A nanobody against a Bacillales EF-hand protein

The surface this nanobody covered was mostly helical, with nonpolar side chains lying among polar and charged ones. It belonged to a Ca2+-binding EF-hand superfamily protein from Bacillales, of which the sequence here may be a single domain. Every structure and binding outcome below was computed, and none was measured in an assay.

Target sequence: MKIKKSKAERKRDRAILQQYHKKMTEDALNPLYEQFVKWKDGSLPYDELTDFIHQFHKHNQEIWKTFHYFDNEQLIFEAKKNN

Starting nanobody: QVQLQESGGGLVQAGGSLTLSCAVSGLIARLGTLGWFRQAPGKEREFVAAISPFSGSTYYTDSVKGRFTISRDNAKNTVFLQMNSLKPEDTAVYYCAASQDYLNVRNTGPSEYNYWGQGTQVTVSS

Residues are numbered sequentially along each chain, without an antibody numbering scheme. Each mutant was built on the current lead, the best design up to that point, and compared with it. The starting nanobody was the first lead.

The first mutant had phenylalanine in place of Tyr102, proline in place of Val105 and aspartate in place of Asn114, all in the binder's CDR3. It was flagged for a large predicted loss of affinity. Tyr102 had hydrogen-bonded to the backbone of target Ala28 and lain against target Ala28, Pro31, Phe56 and His59, while the other two residues had no steady contact. The mutant could not be placed reliably on the target. Phenylalanine lacks the hydroxyl for that bond, but proline could also have distorted the loop.

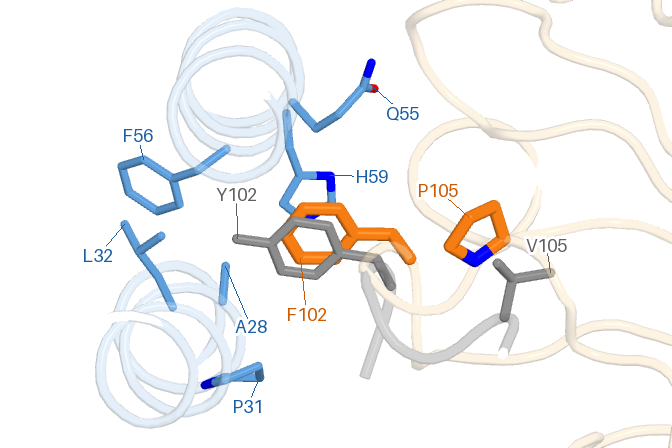
Phenylalanine in place of Tyr102 and proline in place of Val105 near target Ala28, Pro31 and His59, with old side chains gray, new ones orange and target residues blue. Here and below, any dashes link polar atoms that lie close in one sampled model; the text goes by what most predictions agree on, which may be fewer bonds.

With threonine in place of Leu31 in CDR1, and leucine in place of Tyr102 and isoleucine in place of Leu103 in CDR3, the binder was predicted to bind far less readily. Leu31 had touched target His59 and Glu62, its backbone hydrogen-bonding to His59. Leu103 had rested on a largely nonpolar patch of target Pro31, Leu32, Phe52 and Gln55. No dependable arrangement emerged, perhaps because the CDR3 substitutions preserved hydrophobicity but changed shape.

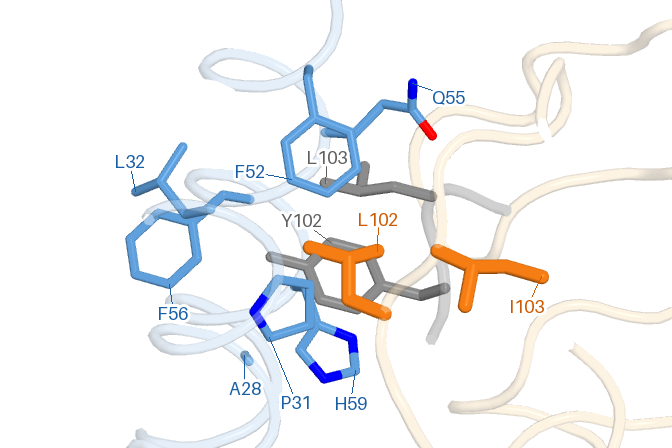
Leucine in place of Tyr102 and isoleucine in place of Leu103, near target Pro31, Phe52 and Phe56.

What glutamate in place of Tyr102 and methionine in place of Leu103 did was sharply reduce predicted binding. The binder's position became uncertain. Methionine is a fairly mild replacement for leucine, so the likelier problem was a charge where the ring had covered target Pro31 and Phe56.

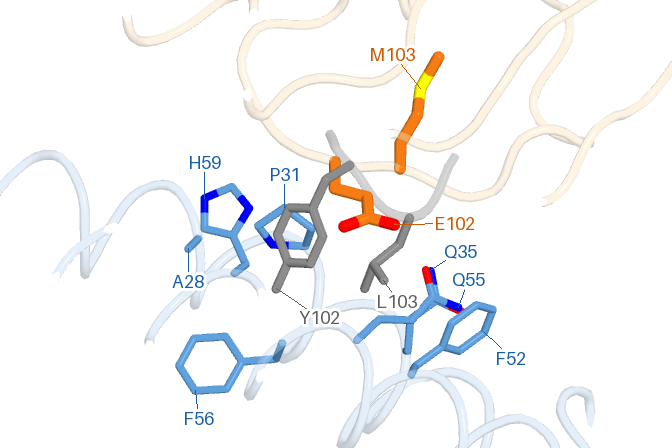
Glutamate in place of Tyr102 and methionine in place of Leu103, overlaid on the earlier pose near target Pro31, Phe52 and Phe56.

Next came phenylalanine in place of Leu27 in CDR1 and isoleucine in place of Tyr102, and predicted binding worsened. Leu27 had leaned on target Met24 and Thr66. The mutant's placement was too uncertain to assign contacts. Isoleucine offers neither a flat ring nor a hydroxyl, though the extra bulk at binder position 27 may also have mattered.

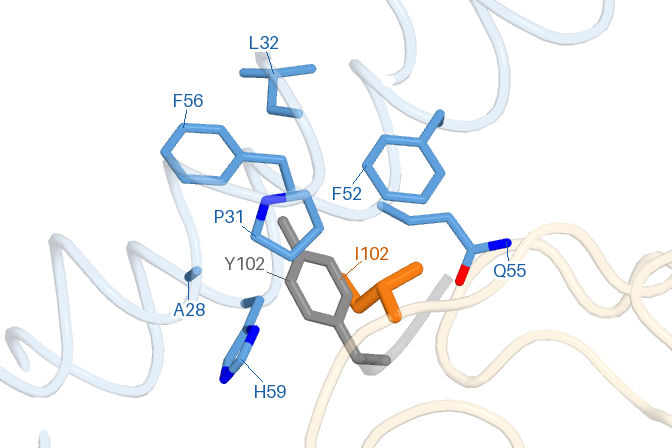
Isoleucine in place of Tyr102, near target Ala28, Pro31, Phe56 and His59.

Isoleucine in place of Leu31, with tyrosine in place of Phe54 in CDR2, was flagged for a predicted gain in affinity. Phe54 had lain against target Lys58, His59 and Glu62. Tyr54 lay against target Gln55, Lys58 and His59 and added a hydrogen bond to His59, whereas Ile31 only grazed that histidine. The binder also shifted: its Leu27 moved from target Met24 to Phe70, its Ala29 met target Glu62, and the backbone of its Gln1 bonded to target Glu78. A ring with a polar tip plausibly suited this polar stretch of helix, although neither substitution was tested alone. This mutant became the current lead.

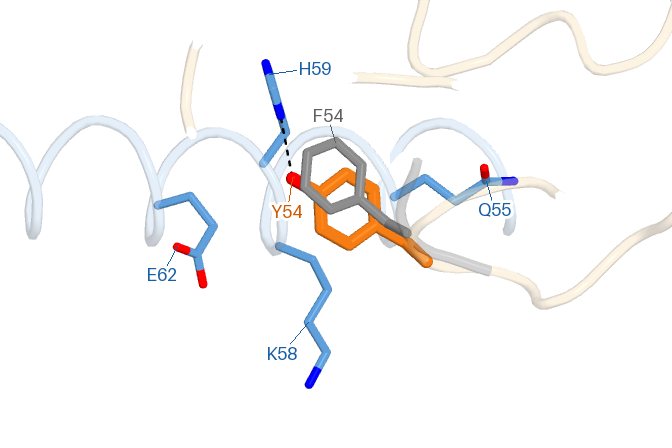
Tyrosine in place of Phe54, near target Gln55, Lys58, His59 and Glu62.

Given lysine in place of Leu27, valine in place of Ile31 and aspartate in place of Tyr102, the binder was expected to bind much less readily. No convincing complex was found. Ile31 had little contact to lose, but the other substitutions put charges where Leu27 had met target Phe70 and where Tyr102 had met target Pro31 and Phe56. Shielding charges from water on such surfaces is usually costly.

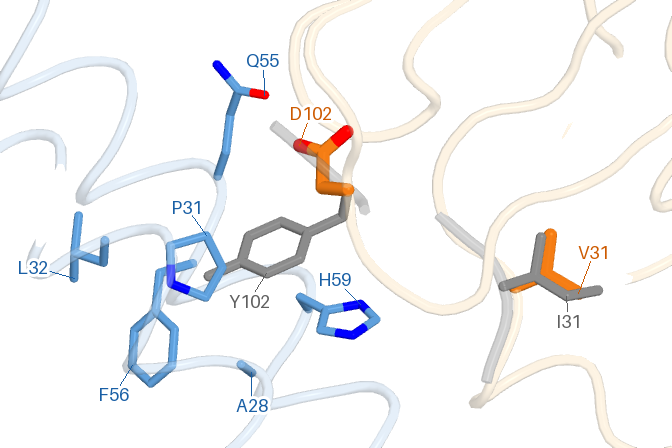
Aspartate in place of Tyr102 and valine in place of Ile31, overlaid on the earlier pose near target Pro31, Phe56 and His59.

The effect of valine in place of Leu27 and glutamate in place of Leu103 was to cut predicted binding steeply. Even with Tyr102 retained, the binder found no reliable position. Leu103 had been covering target Pro31, Phe52 and Gln55, which offer a carboxylate no positive partner, and the shorter valine may have fallen short of target Phe70.

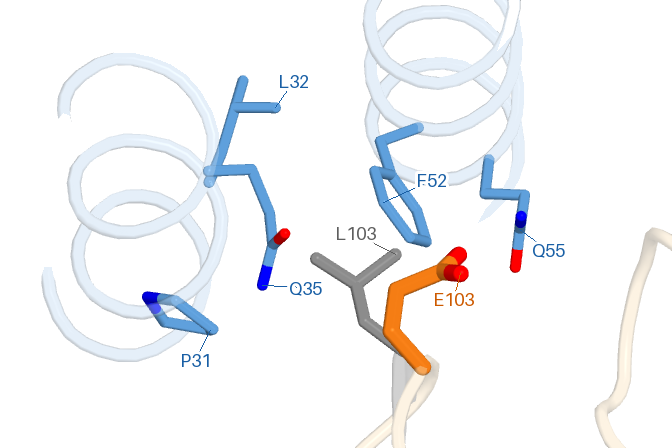
Glutamate in place of Leu103, overlaid on the earlier pose near target Pro31, Phe52 and Gln55.

For histidine in place of Tyr54 and tryptophan in place of Tyr102, computed binding worsened greatly. Both tyrosines had touched target Gln55 and His59, and the mutant could not be positioned with confidence. Histidine is shorter than tyrosine and tryptophan is broader, so an aromatic ring did not necessarily preserve the fit or the hydrogen bonds.

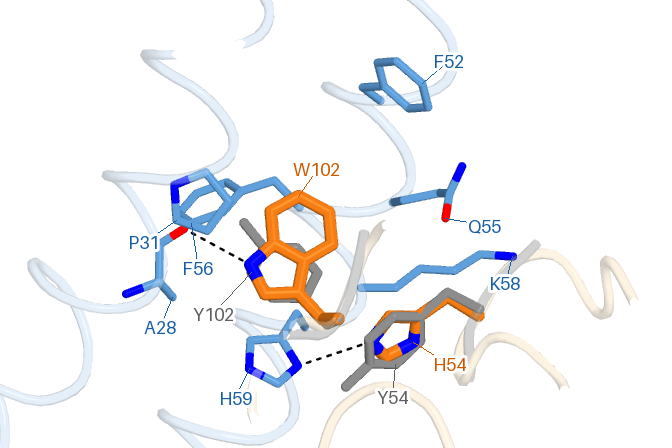
Tryptophan in place of Tyr102 and histidine in place of Tyr54, near target Ala28, Gln55, Lys58 and His59.

Glycine in place of Ser55 in CDR2, with tryptophan in place of Tyr102, drew a flag for a large predicted affinity loss. The binder's Ser55 had touched target Gln55, and the mutant's contacts could not be established. Since Tyr54 was intact here, suspicion fell on the tryptophan shared with the previous mutant, though glycine might have loosened CDR2.

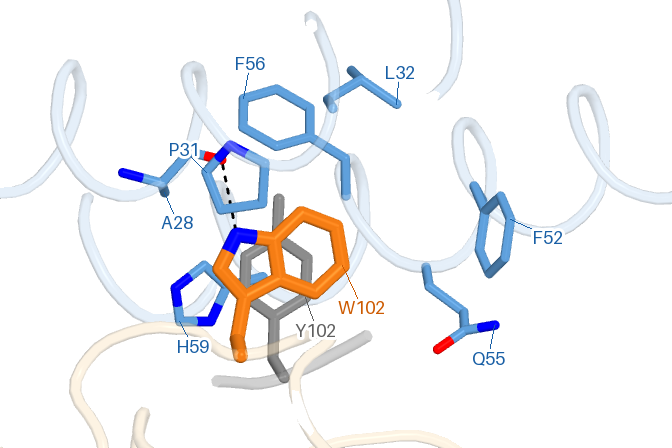
Tryptophan in place of Tyr102, near target Ala28, Pro31, Phe56 and His59.

Carrying methionine in place of Ile28 in CDR1 and asparagine in place of Asp101 in CDR3, the binder was predicted to bind more readily. Neither old residue had a steady contact in the current lead, and the new ones only brushed the target, Met28 at Glu62 and Asn101 at Pro31. Elsewhere, the binder's Asn104 gained backbone and side-chain hydrogen bonds to target Gln55, while its Ser52 and Ser55 lost contact with that residue. The benefit may therefore have been indirect, through a resettling of the loops. Both substitutions were carried forward.

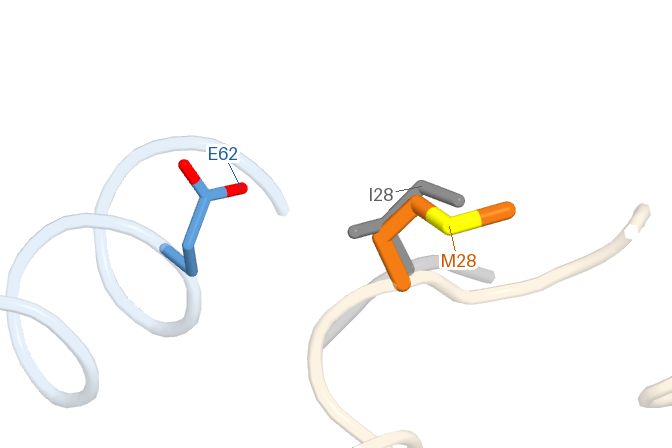
Methionine in place of Ile28, near target Glu62.

What methionine in place of Tyr54, phenylalanine in place of Tyr102 and valine in place of Asn104 did was reduce predicted binding heavily. No trustworthy pose remained. The old side chains had hydrogen-bonded to target His59, Ala28 and Gln55, respectively, and the nonpolar replacements could not readily do so. That was a plausible cause, with the share of each unknown.

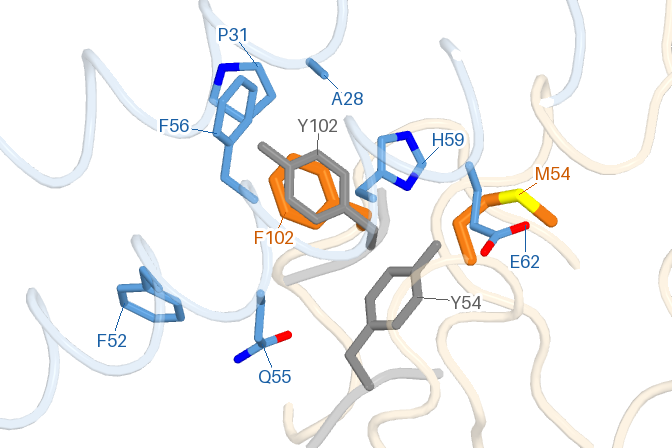
Phenylalanine in place of Tyr102 and methionine in place of Tyr54, near target Ala28, Gln55 and His59.

Another mutant combined valine in place of Tyr54 with tyrosine in place of Leu103, and modelled binding became much worse. Leu103 had sat among target Pro31, Gln35, Phe52 and Gln55, where a large ring may not have fitted. Valine also removed the group that bonded to target His59. With the binder's placement unresolved, both explanations remained conjecture.

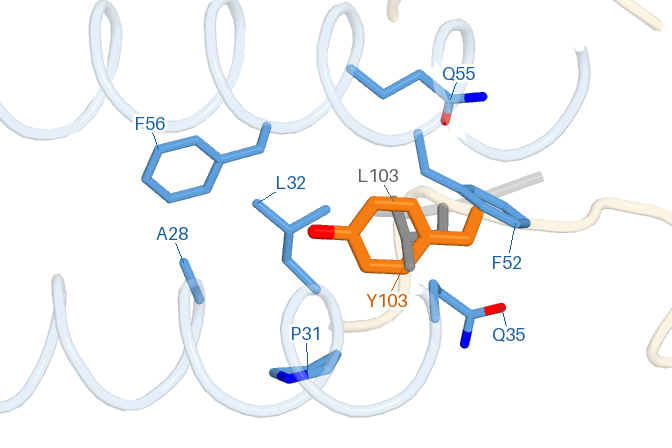
Tyrosine in place of Leu103, near target Pro31, Gln35, Phe52 and Gln55.

Glutamine in place of Arg30 and threonine in place of Ile31, both in CDR1, were flagged as making little difference to predicted affinity. Arg30 had been hydrogen-bonding to target Tyr20 and Asn82, whereas Gln30 made no steady contact. Thr31 improved on isoleucine's light touch, meeting target Glu62 and bonding to His59 through its backbone. The binder's Leu27 gained target Tyr20 and its Met28 gained target Met24 and Glu62, but its Ala29 lost target His59, Glu62 and Ile63. Gains and losses seemingly cancelled, and the current lead stayed.

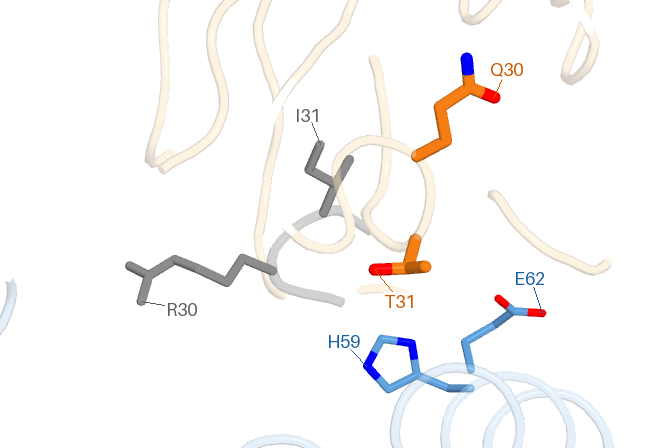
Glutamine in place of Arg30 and threonine in place of Ile31 near target His59 and Glu62, with the old binder overlaid on the new pose.

With threonine in place of Ile31 and leucine in place of Gly32 in CDR1, and histidine in place of Ser52 in CDR2, the binder was expected to bind more readily. Thr31 settled against target His59 and Glu62, a polar pair suited to a small polar neighbor. The binder's Met28 now lay on target Met24, Glu62 and Ile63, while its Gln1 lost the bond to target Glu78 and its Ala29 lost target His59 and Glu62. Binder positions 32 and 52 had no steady contact before or after, so the contacts did not explain any part they played. All three substitutions entered the current lead.

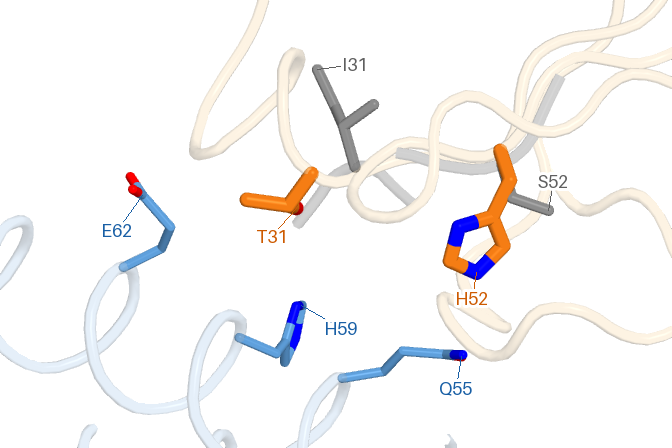
Threonine in place of Ile31 and histidine in place of Ser52, near target Gln55, His59 and Glu62.

The result of serine in place of Thr31 and valine in place of Tyr54 was reduced predicted binding. Ser31 hydrogen-bonded to target His59 and still touched Glu62. Val54 met target Gln55 and Lys58 but lost tyrosine's packing and hydrogen bond with His59, and the binder's Met28 left target Thr66. New contacts from binder Gln1 to target Glu78 and binder Leu103 to target Gln35 apparently did not compensate. Because valine allowed a defined pose here, Tyr103 looked the likelier reason the earlier Val54 mutant had none.

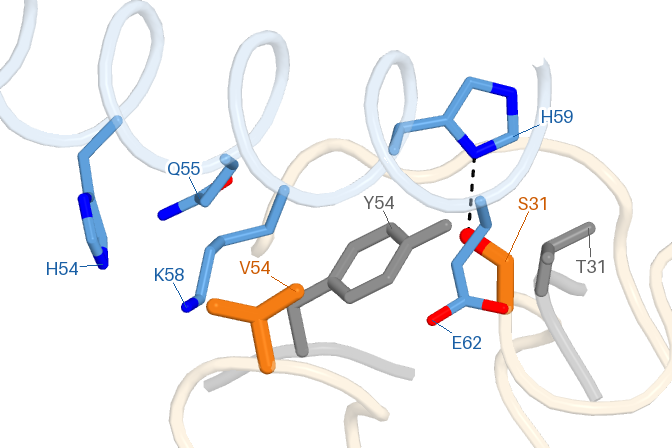
Valine in place of Tyr54 and serine in place of Thr31, near target Gln55, Lys58, His59 and Glu62.

For leucine in place of Arg30, lysine in place of Tyr102 and aspartate in place of Asn104, predicted binding worsened markedly. In the current lead, Arg30 formed a salt bridge with target Glu62, and the backbone of Asn104 bonded to target Gln55. The mutant had no credible placement. Leucine could not keep the salt bridge, and lysine brought a charge to the tyrosine's largely nonpolar site, so several causes were possible.

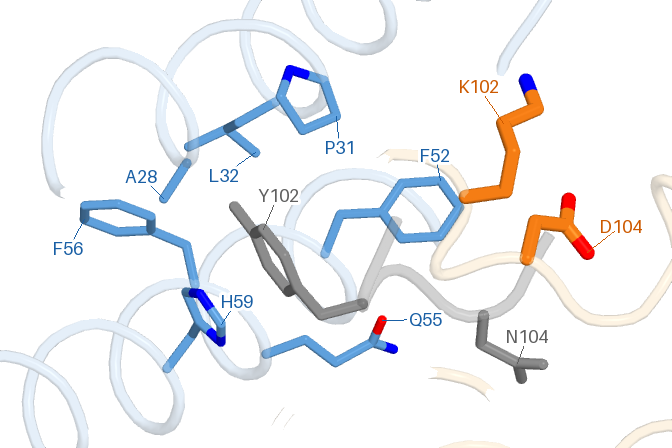
Lysine in place of Tyr102 and aspartate in place of Asn104, overlaid on the earlier pose near target Ala28, Pro31, Gln55 and Phe56.

The best design overall carried Met28, Thr31, Leu32, His52, Tyr54 and Asn101. It was predicted to bind far better than the starting nanobody, with a confidently modelled interface.

Final nanobody: QVQLQESGGGLVQAGGSLTLSCAVSGLMARTLTLGWFRQAPGKEREFVAAIHPYSGSTYYTDSVKGRFTISRDNAKNTVFLQMNSLKPEDTAVYYCAASQNYLNVRNTGPSEYNYWGQGTQVTVSS

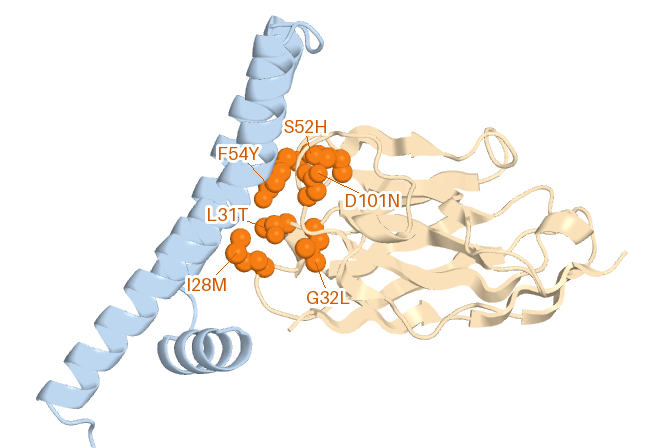
The whole final complex, with the target pale blue, the binder pale orange and side chains that differ from the start as orange spheres.

For this target, the predictions favored a CDR3 with tyrosine at position 102, bonded to the backbone of target Ala28 and covering Pro31, Gln55, Phe56 and His59, and leucine at 103, against target Pro31 and Phe52. Every mutant that replaced either fared worse, although each carried other substitutions too. Beside them, the binder's Asn104 held target Gln55 through its backbone, and its Val105 touched target Phe52.

In CDR2 the predictions favored tyrosine at 54, long enough to lie along target Lys58 and bond to His59. In CDR1 they favored nonpolar side chains, with Leu27 against target Tyr20, Phe70, Leu75 and Glu78, and Met28 against target Met24, Glu62, Ile63 and Thr66. These were accompanied by a small polar Thr31 beside target His59 and Glu62, and by Arg30 paired with Glu62, though one mutant lost the arginine with little predicted change. The substitutions to avoid, on these predictions, were charges at binder positions 27, 102 and 103, smaller side chains at 54, and even conservative-looking replacements for Tyr102 or Leu103.